The binder covered a patch on the inhibitor of vertebrate lysozyme from Methylopila, made up of a hydrophobic N-terminal helix and a neighbouring group of loops. It was an 89-residue minibinder that met this surface with its first and third helices. All structures and binding changes described here were computed, and none was observed experimentally.

Target sequence: MAKHLWLAAALVCACASLARAEDGGRYLPDIVAGGPQAGALKTMMAGSPPSLAWIAKLEGPSGPSRMVEVSGQRREVAFICKLNRCTDNQFRVLFSADGSFAVGLLIGPGGPQFFGSPTMAERNALIATNQP

Starting binder: GLSPDLRAKVLDVEYAAKKFTRAAKKYKGDDEELKKKIKRLYKLYMQAYQNLQELVKKEGMENNPEIQRHLKEFDKFAKAFKKFVESLD

The predicted pose of the binder on its target:
Amino acid sequence: MAKHLWLAAALVCACASLARAEDGGRYLPDIVAGGPQAGALKTMMAGSPPSLAWIAKLEGPSGPSRMVEVSGQRREVAFICKLNRCTDNQFRVLFSADGSFAVGLLIGPGGPQFFGSPTMAERNALIATNQP
Amino acid sequence: GLSPDLRAKVLDVEYAAKKFTRAAKKYKGDDEELKKKIKRLYKLYMQAYQNLQELVKKEGMENNPEIQRHLKEFDKFAKAFKKFVESLD
């Protein structure tokens, strides 16, 4: 057996424990892999500049999502950052209760920017949900 | 708990580890571009891990149980990734 295949199998086993860093939240790549949130994220980011392509491509670290109450509904807030830039390049995304649409907040060098036309309550939830 | 900066560094290391592992899983031999990518991802992982270790020292968190759990895991990854990279020659 090629040494690379044997070593790759060992790597997969060693990294499996990363999925257990869980205080109840989900990482954004896992959210979009299993539900309507993939389409919601893509639709929200449609037409955004190429400099923001890392968000929809999931190119950067994410962490556990949080559940928040917005207008009487429990909704999931996830985040993703540019690698090494979570202080000044963090994107927060708030999904609808059924995951069919999303609104977002980019915390970037030029200040906060909202995506998907969030309501006042949604904007407040995005701002207040500090991550990581 | 961990400071936001420490949590961000932990997530950086996790992301780099996942990227390395995904690339290594795809490698079947005789792919020079993927081999170069894997070596580059190893360097990114080790830099992220070093950055975390430095911040742990700066914040005096060497004895924190949550940090120790992460450091043990990331040290295992560093050793495994090194072995894989060495096998590419």

Each mutant was built on, and compared with, the best design so far, called the template.

## Y15L

Y15L left predicted affinity about the same. Binder Y15 had rested on the target's E59, G60 and P61 and hydrogen-bonded to the G60 backbone, whereas leucine found no lasting partner. The binder shifted, its L11 leaving target G63 and F79 while its E14 formed a salt bridge with target R123. The new contacts may have offset those lost.

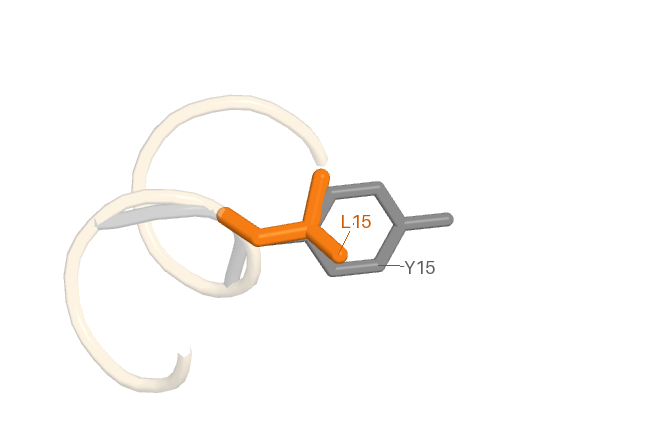
Binder Y15L with the old binder laid onto the new pose, the old side chain gray and the new orange; target residues, blue in these close-ups, are too distant to appear. Dashes in these pictures mark polar contacts in a single prediction; the text follows the consensus of the predictions, so the two can differ.

## K18F+F81V

Predicted affinity was far lower for K18F+F81V. In the template, binder K18 lay against target L18, and binder F81 against target L11 and C15. The mutant could not be placed reliably, so neither new side chain had contacts to interpret, and the pair alone could not show which change was responsible.

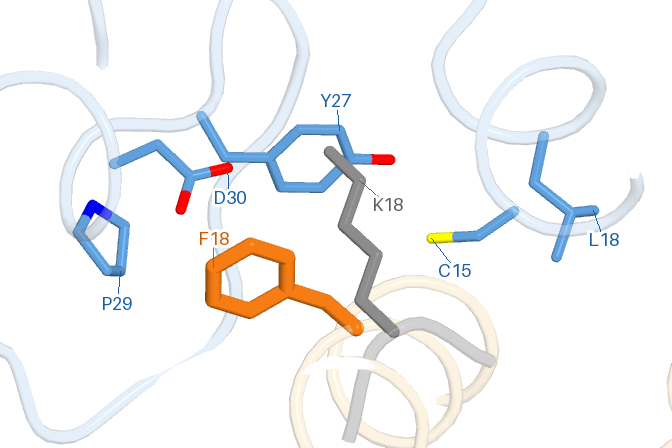
Binder K18F near target C15, L18, Y27, P29 and D30.

## T21Y+Y27Q

T21Y+Y27Q gave much lower predicted affinity. Tyrosine at binder position 21 kept threonine's partners, target L11, V12 and C15, but glutamine lost the contact binder Y27 had made with target H4. Binder F20 also came off target L11, and binder F84 off target A8, suggesting that the target helix sat less snugly.

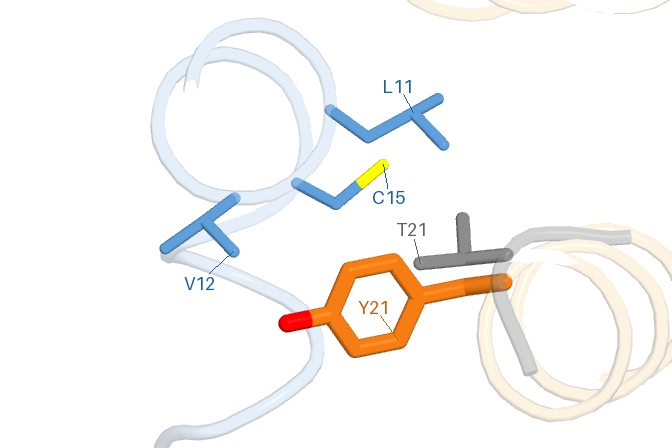
Binder T21Y beside target L11, V12 and C15.

## K18Y

With K18Y, predicted affinity fell sharply. The new ring exchanged lysine's contact with target L18 for target Y27 and D30, hydrogen-bonding to the latter. Further along the helix, binder D12 lost both target L83 and its hydrogen bond to the target's N84 backbone. A local gain seems to have cost a more valuable contact elsewhere.

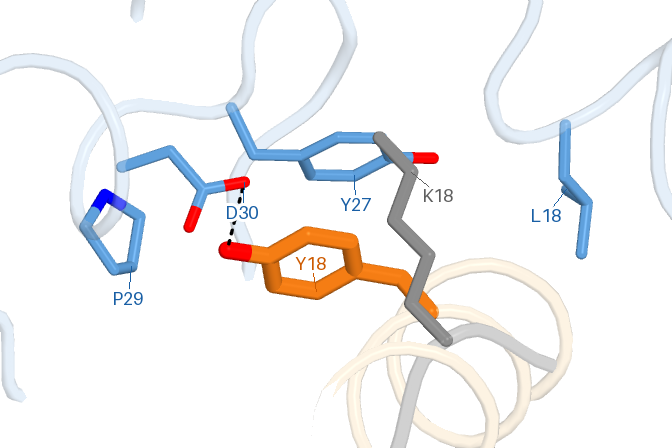
Binder K18Y with target L18, Y27, P29 and D30.

## D5E+A24R

The D5E+A24R mutant had lower predicted affinity. Binder D5 had only grazed target T87, and glutamate held no contact. Arginine, replacing an alanine close to target A8 and L11, reached target H4 and bonded to its backbone. However, binder Y27 lost H4, and binder T21 and K18 lost target L11 and L18, respectively. Crowding by arginine is plausible, though it was not tested alone.

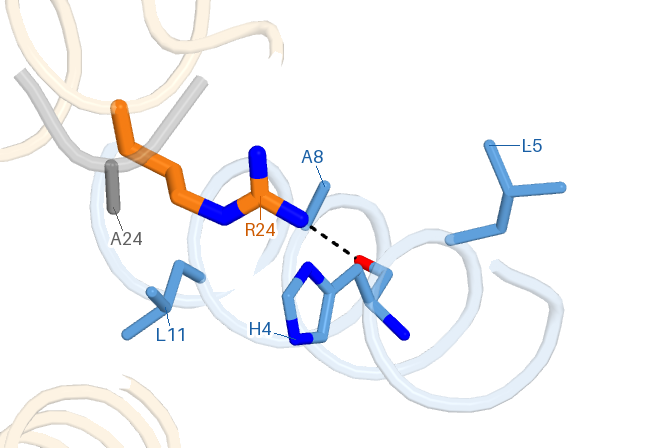
Binder A24R near target H4, L5, A8 and L11.

## Y15R+F81V

Y15R+F81V made little difference to predicted affinity. Arginine gave up tyrosine's hold on the target's E59–P61 loop, and valine kept target L11 but lost C15. The binder slid much as it had with Y15L, bringing its E14 to target M120 and R123. F81V was therefore tolerable, at least in this pairing and pose, which cast some suspicion on K18F in the earlier pair.

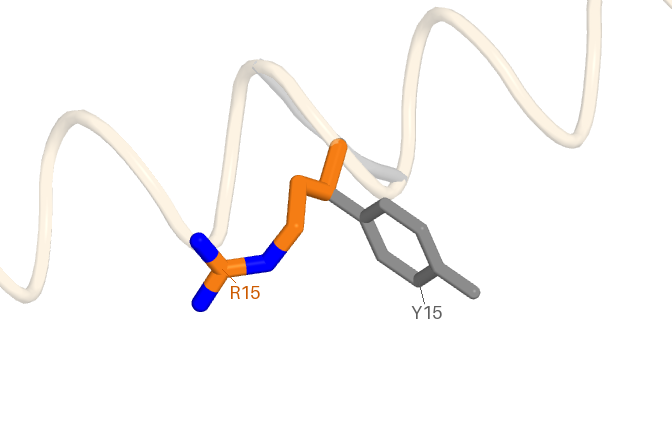
Binder Y15R with the old binder laid onto the new pose, and no target residue near enough to draw.

## T21Y

On its own, T21Y lowered predicted affinity greatly. Binder T21 had fitted against target L11, V12 and C15, and with tyrosine no dependable pose emerged. This change was thus enough for a large loss without Y27Q. A small side chain probably lets the helices approach more closely than an aromatic ring allows.

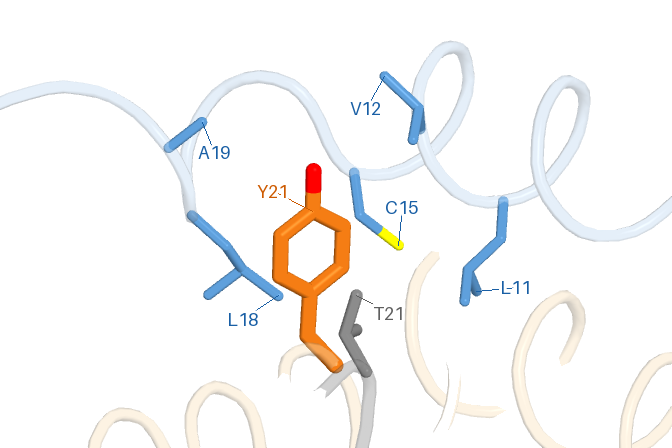
Binder T21Y with target L11, V12, C15, L18 and A19.

## E14D+L88M

Predicted affinity dropped steeply with E14D+L88M. Binder E14 had touched target L18 and hydrogen-bonded to target Y27, while aspartate, one carbon shorter, scarcely reached either. Methionine lost the faint contact of binder L88 with target H4, and binder D12 slipped off target L83. Lost reach at position 14 is a reasonable explanation, but the changes were not separated.

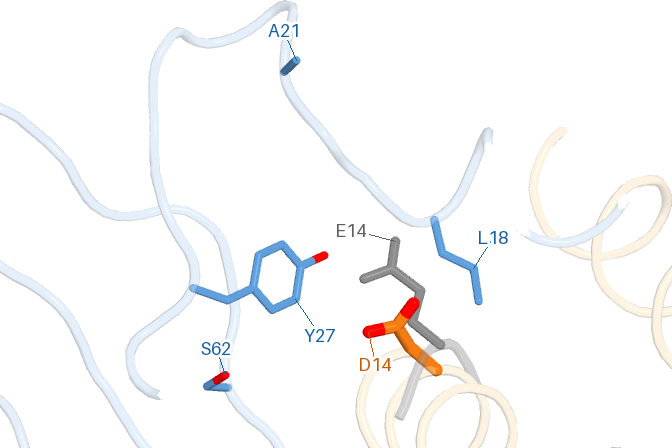
Binder E14D near target L18, A21, Y27 and S62.

## Y15F

Y15F came out with far lower predicted affinity. The contacts of binder Y15 with the target's E59–P61 loop gave way to an uncertain pose. Phenylalanine lacks the hydroxyl available to bond with target G60, but so do leucine and arginine, which had been tolerated. Those mutants settled into a shifted pose, and the contacts did not explain why this one failed to.

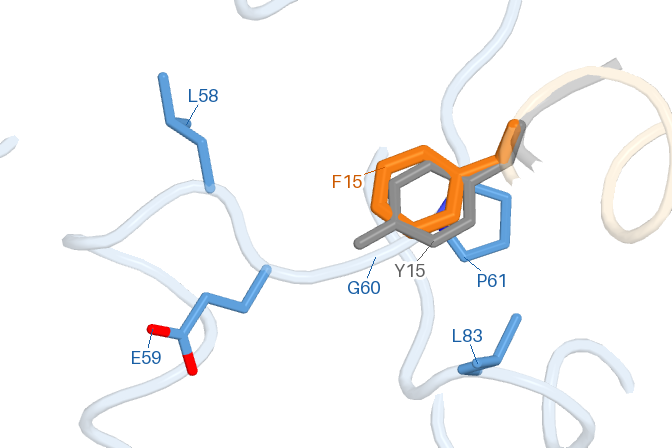
Binder Y15F beside target L58, E59, G60, P61 and L83.

## F74L

F74L, in the third helix, reduced predicted affinity. Leucine packed against target L18, which phenylalanine had only brushed, but binder K18 lost that same partner. The interface apparently traded one contact for another, and the smaller side chain may also have supported the binder's own helices less well.

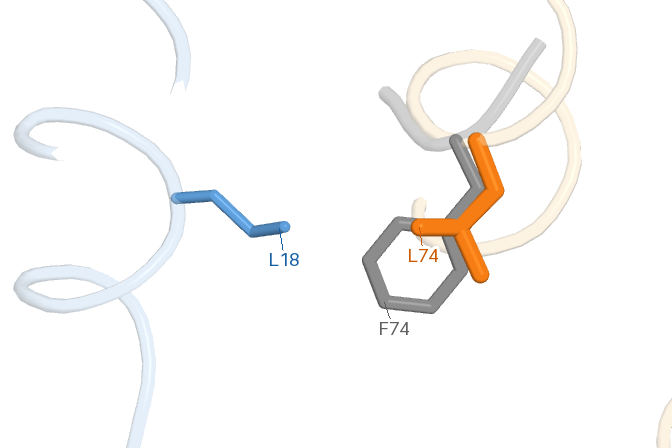
Binder F74L next to target L18.

## D12Q

Predicted affinity was much lower after D12Q. Binder D12 had lain against target L83 and hydrogen-bonded to the target's N84 backbone, and the glutamine mutant had no well-defined placement. A short carboxylate is well suited to accepting a bond from a backbone amide, so the longer, neutral side chain may have lacked the geometry or the charge.

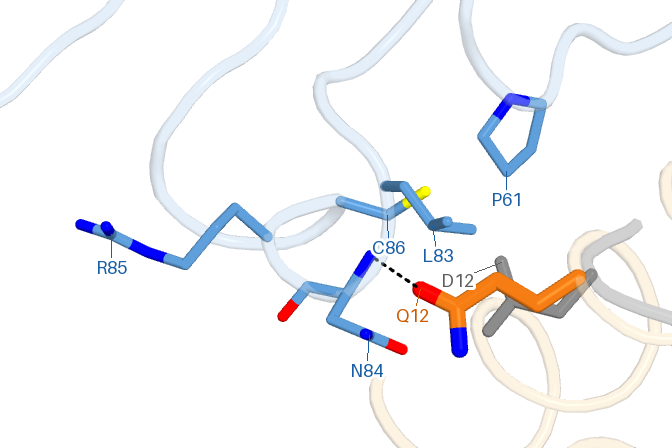
Binder D12Q with target P61, L83, N84, R85 and C86.

## E73N

E73N raised predicted affinity and became the template. Binder E73, in the third helix, had hydrogen-bonded to target S17, whereas asparagine made no persistent contact. The contacts did not account for the gain. Possibly, removing a charge beside the hydrophobic target helix was worth more than the bond.

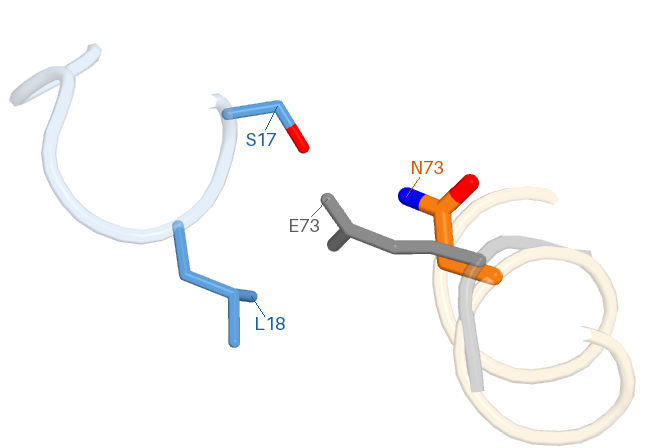
Binder E73N near target S17 and L18.

## E14T+A80L

Against the new template, E14T+A80L had lower predicted affinity. Threonine touched target L18 but lacked the hydrogen bond from binder E14 to target Y27. Leucine at binder position 80 packed on target L11, which alanine had hardly reached. Both mutants that shortened E14 thus lost that bond and fared worse, although each carried a second change.

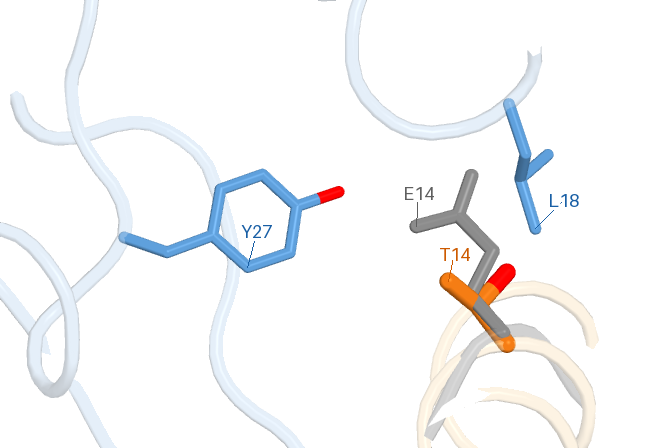
Binder E14T with target L18 and Y27.

## L11R+F77K

L11R+F77K sent predicted affinity far lower. Binder L11 had nestled among target Y27, G63, F79 and P132, and binder F77 had covered target A14, C15 and L18. No trustworthy pose remained. Both changes put a charge into largely nonpolar packing, where shedding water is costly, and either could have been responsible.

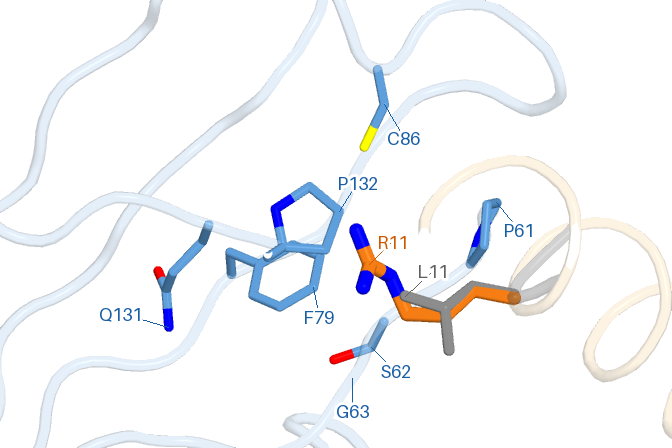
Binder L11R laid onto the earlier design's pose, among target P61, S62, G63, F79, C86, Q131 and P132.

## A48V+M61A

Predicted affinity was higher with A48V+M61A, and both changes were carried forward. In the second helix, valine reached target L83, where alanine had made no regular contact. Binder position 61, in a loop, had no stable target partner before or after. Extra hydrophobic cover for L83 is the more visible explanation, but a contribution from M61A could not be excluded.

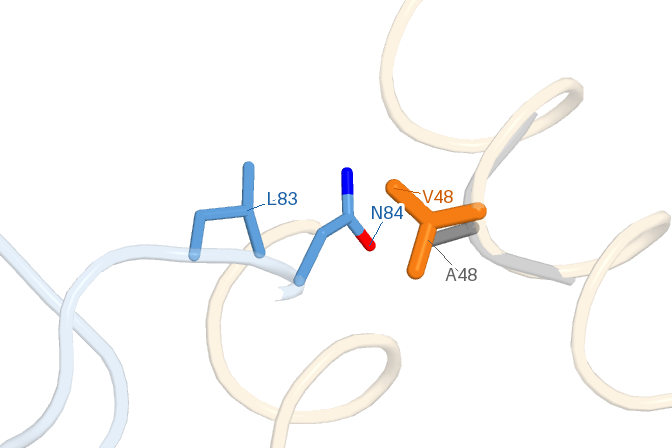
Binder A48V beside target L83 and N84.

## A24G+L88F

A24G+L88F left predicted affinity essentially unchanged, and the template stayed. Glycine, like alanine, only skimmed target A8 and L11, and phenylalanine was as marginal at target H4 as leucine had been. Binder L11 picked up target S62 and binder F74 picked up target L18, with no evident net benefit.

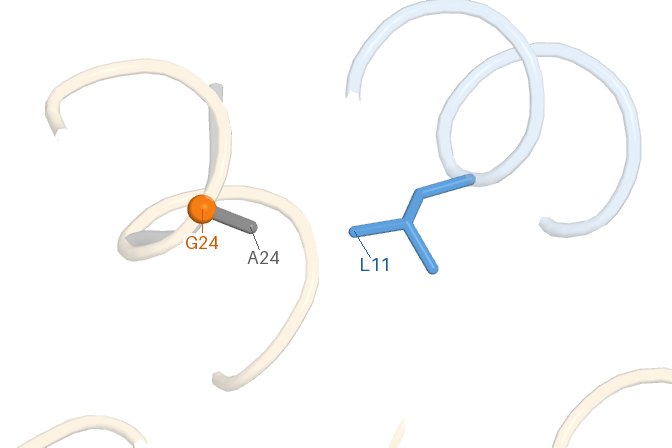
Binder A24G near target L11.

## The final design and its target

The best design carried A48V+M61A+E73N. Its predicted affinity was far higher than that of the start, and its interface was modelled with confidence.

Final binder: GLSPDLRAKVLDVEYAAKKFTRAAKKYKGDDEELKKKIKRLYKLYMQVYQNLQELVKKEGAENNPEIQRHLKNFDKFAKAFKKFVESLD

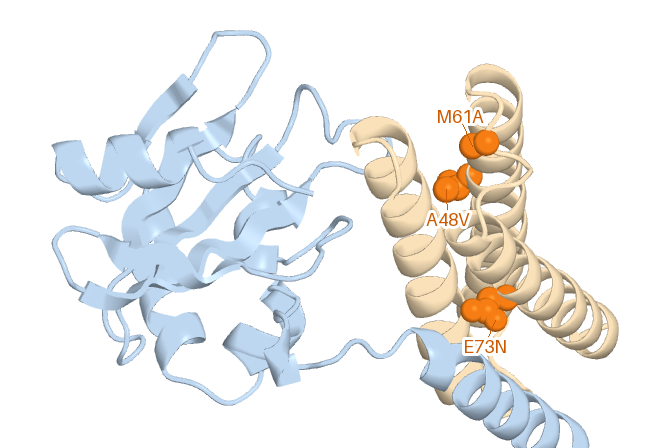
The whole final complex, with the target pale blue, the binder pale orange and side chains that differ from the start as orange spheres.

The predictions favored a binder that lined the target's N-terminal helix with nonpolar side chains, here F20, F77, F81 and F84, around a compact T21. At the target loops, they favored hydrophobic binder L11 against target Y27, G63, F79 and P132, and binder L44 and V48 over target L83. The preferred polar anchors were a short aspartate at binder position 12 for the target's N84 backbone and, less certainly, a full-length glutamate at 14 for target Y27. Binder Y15 held the target's G60 loop, with leucine or arginine tolerated only in a shifted pose, and neutral asparagine was preferred to glutamate at binder position 73.

On the binder, the predictions argued against aromatic rings at 18 and 21, phenylalanine at 15, glutamine at 12, leucine at 74, and paired charges at 11 and 77. They rewarded keeping the existing anchors seated, since a new contact often came at the expense of an old one.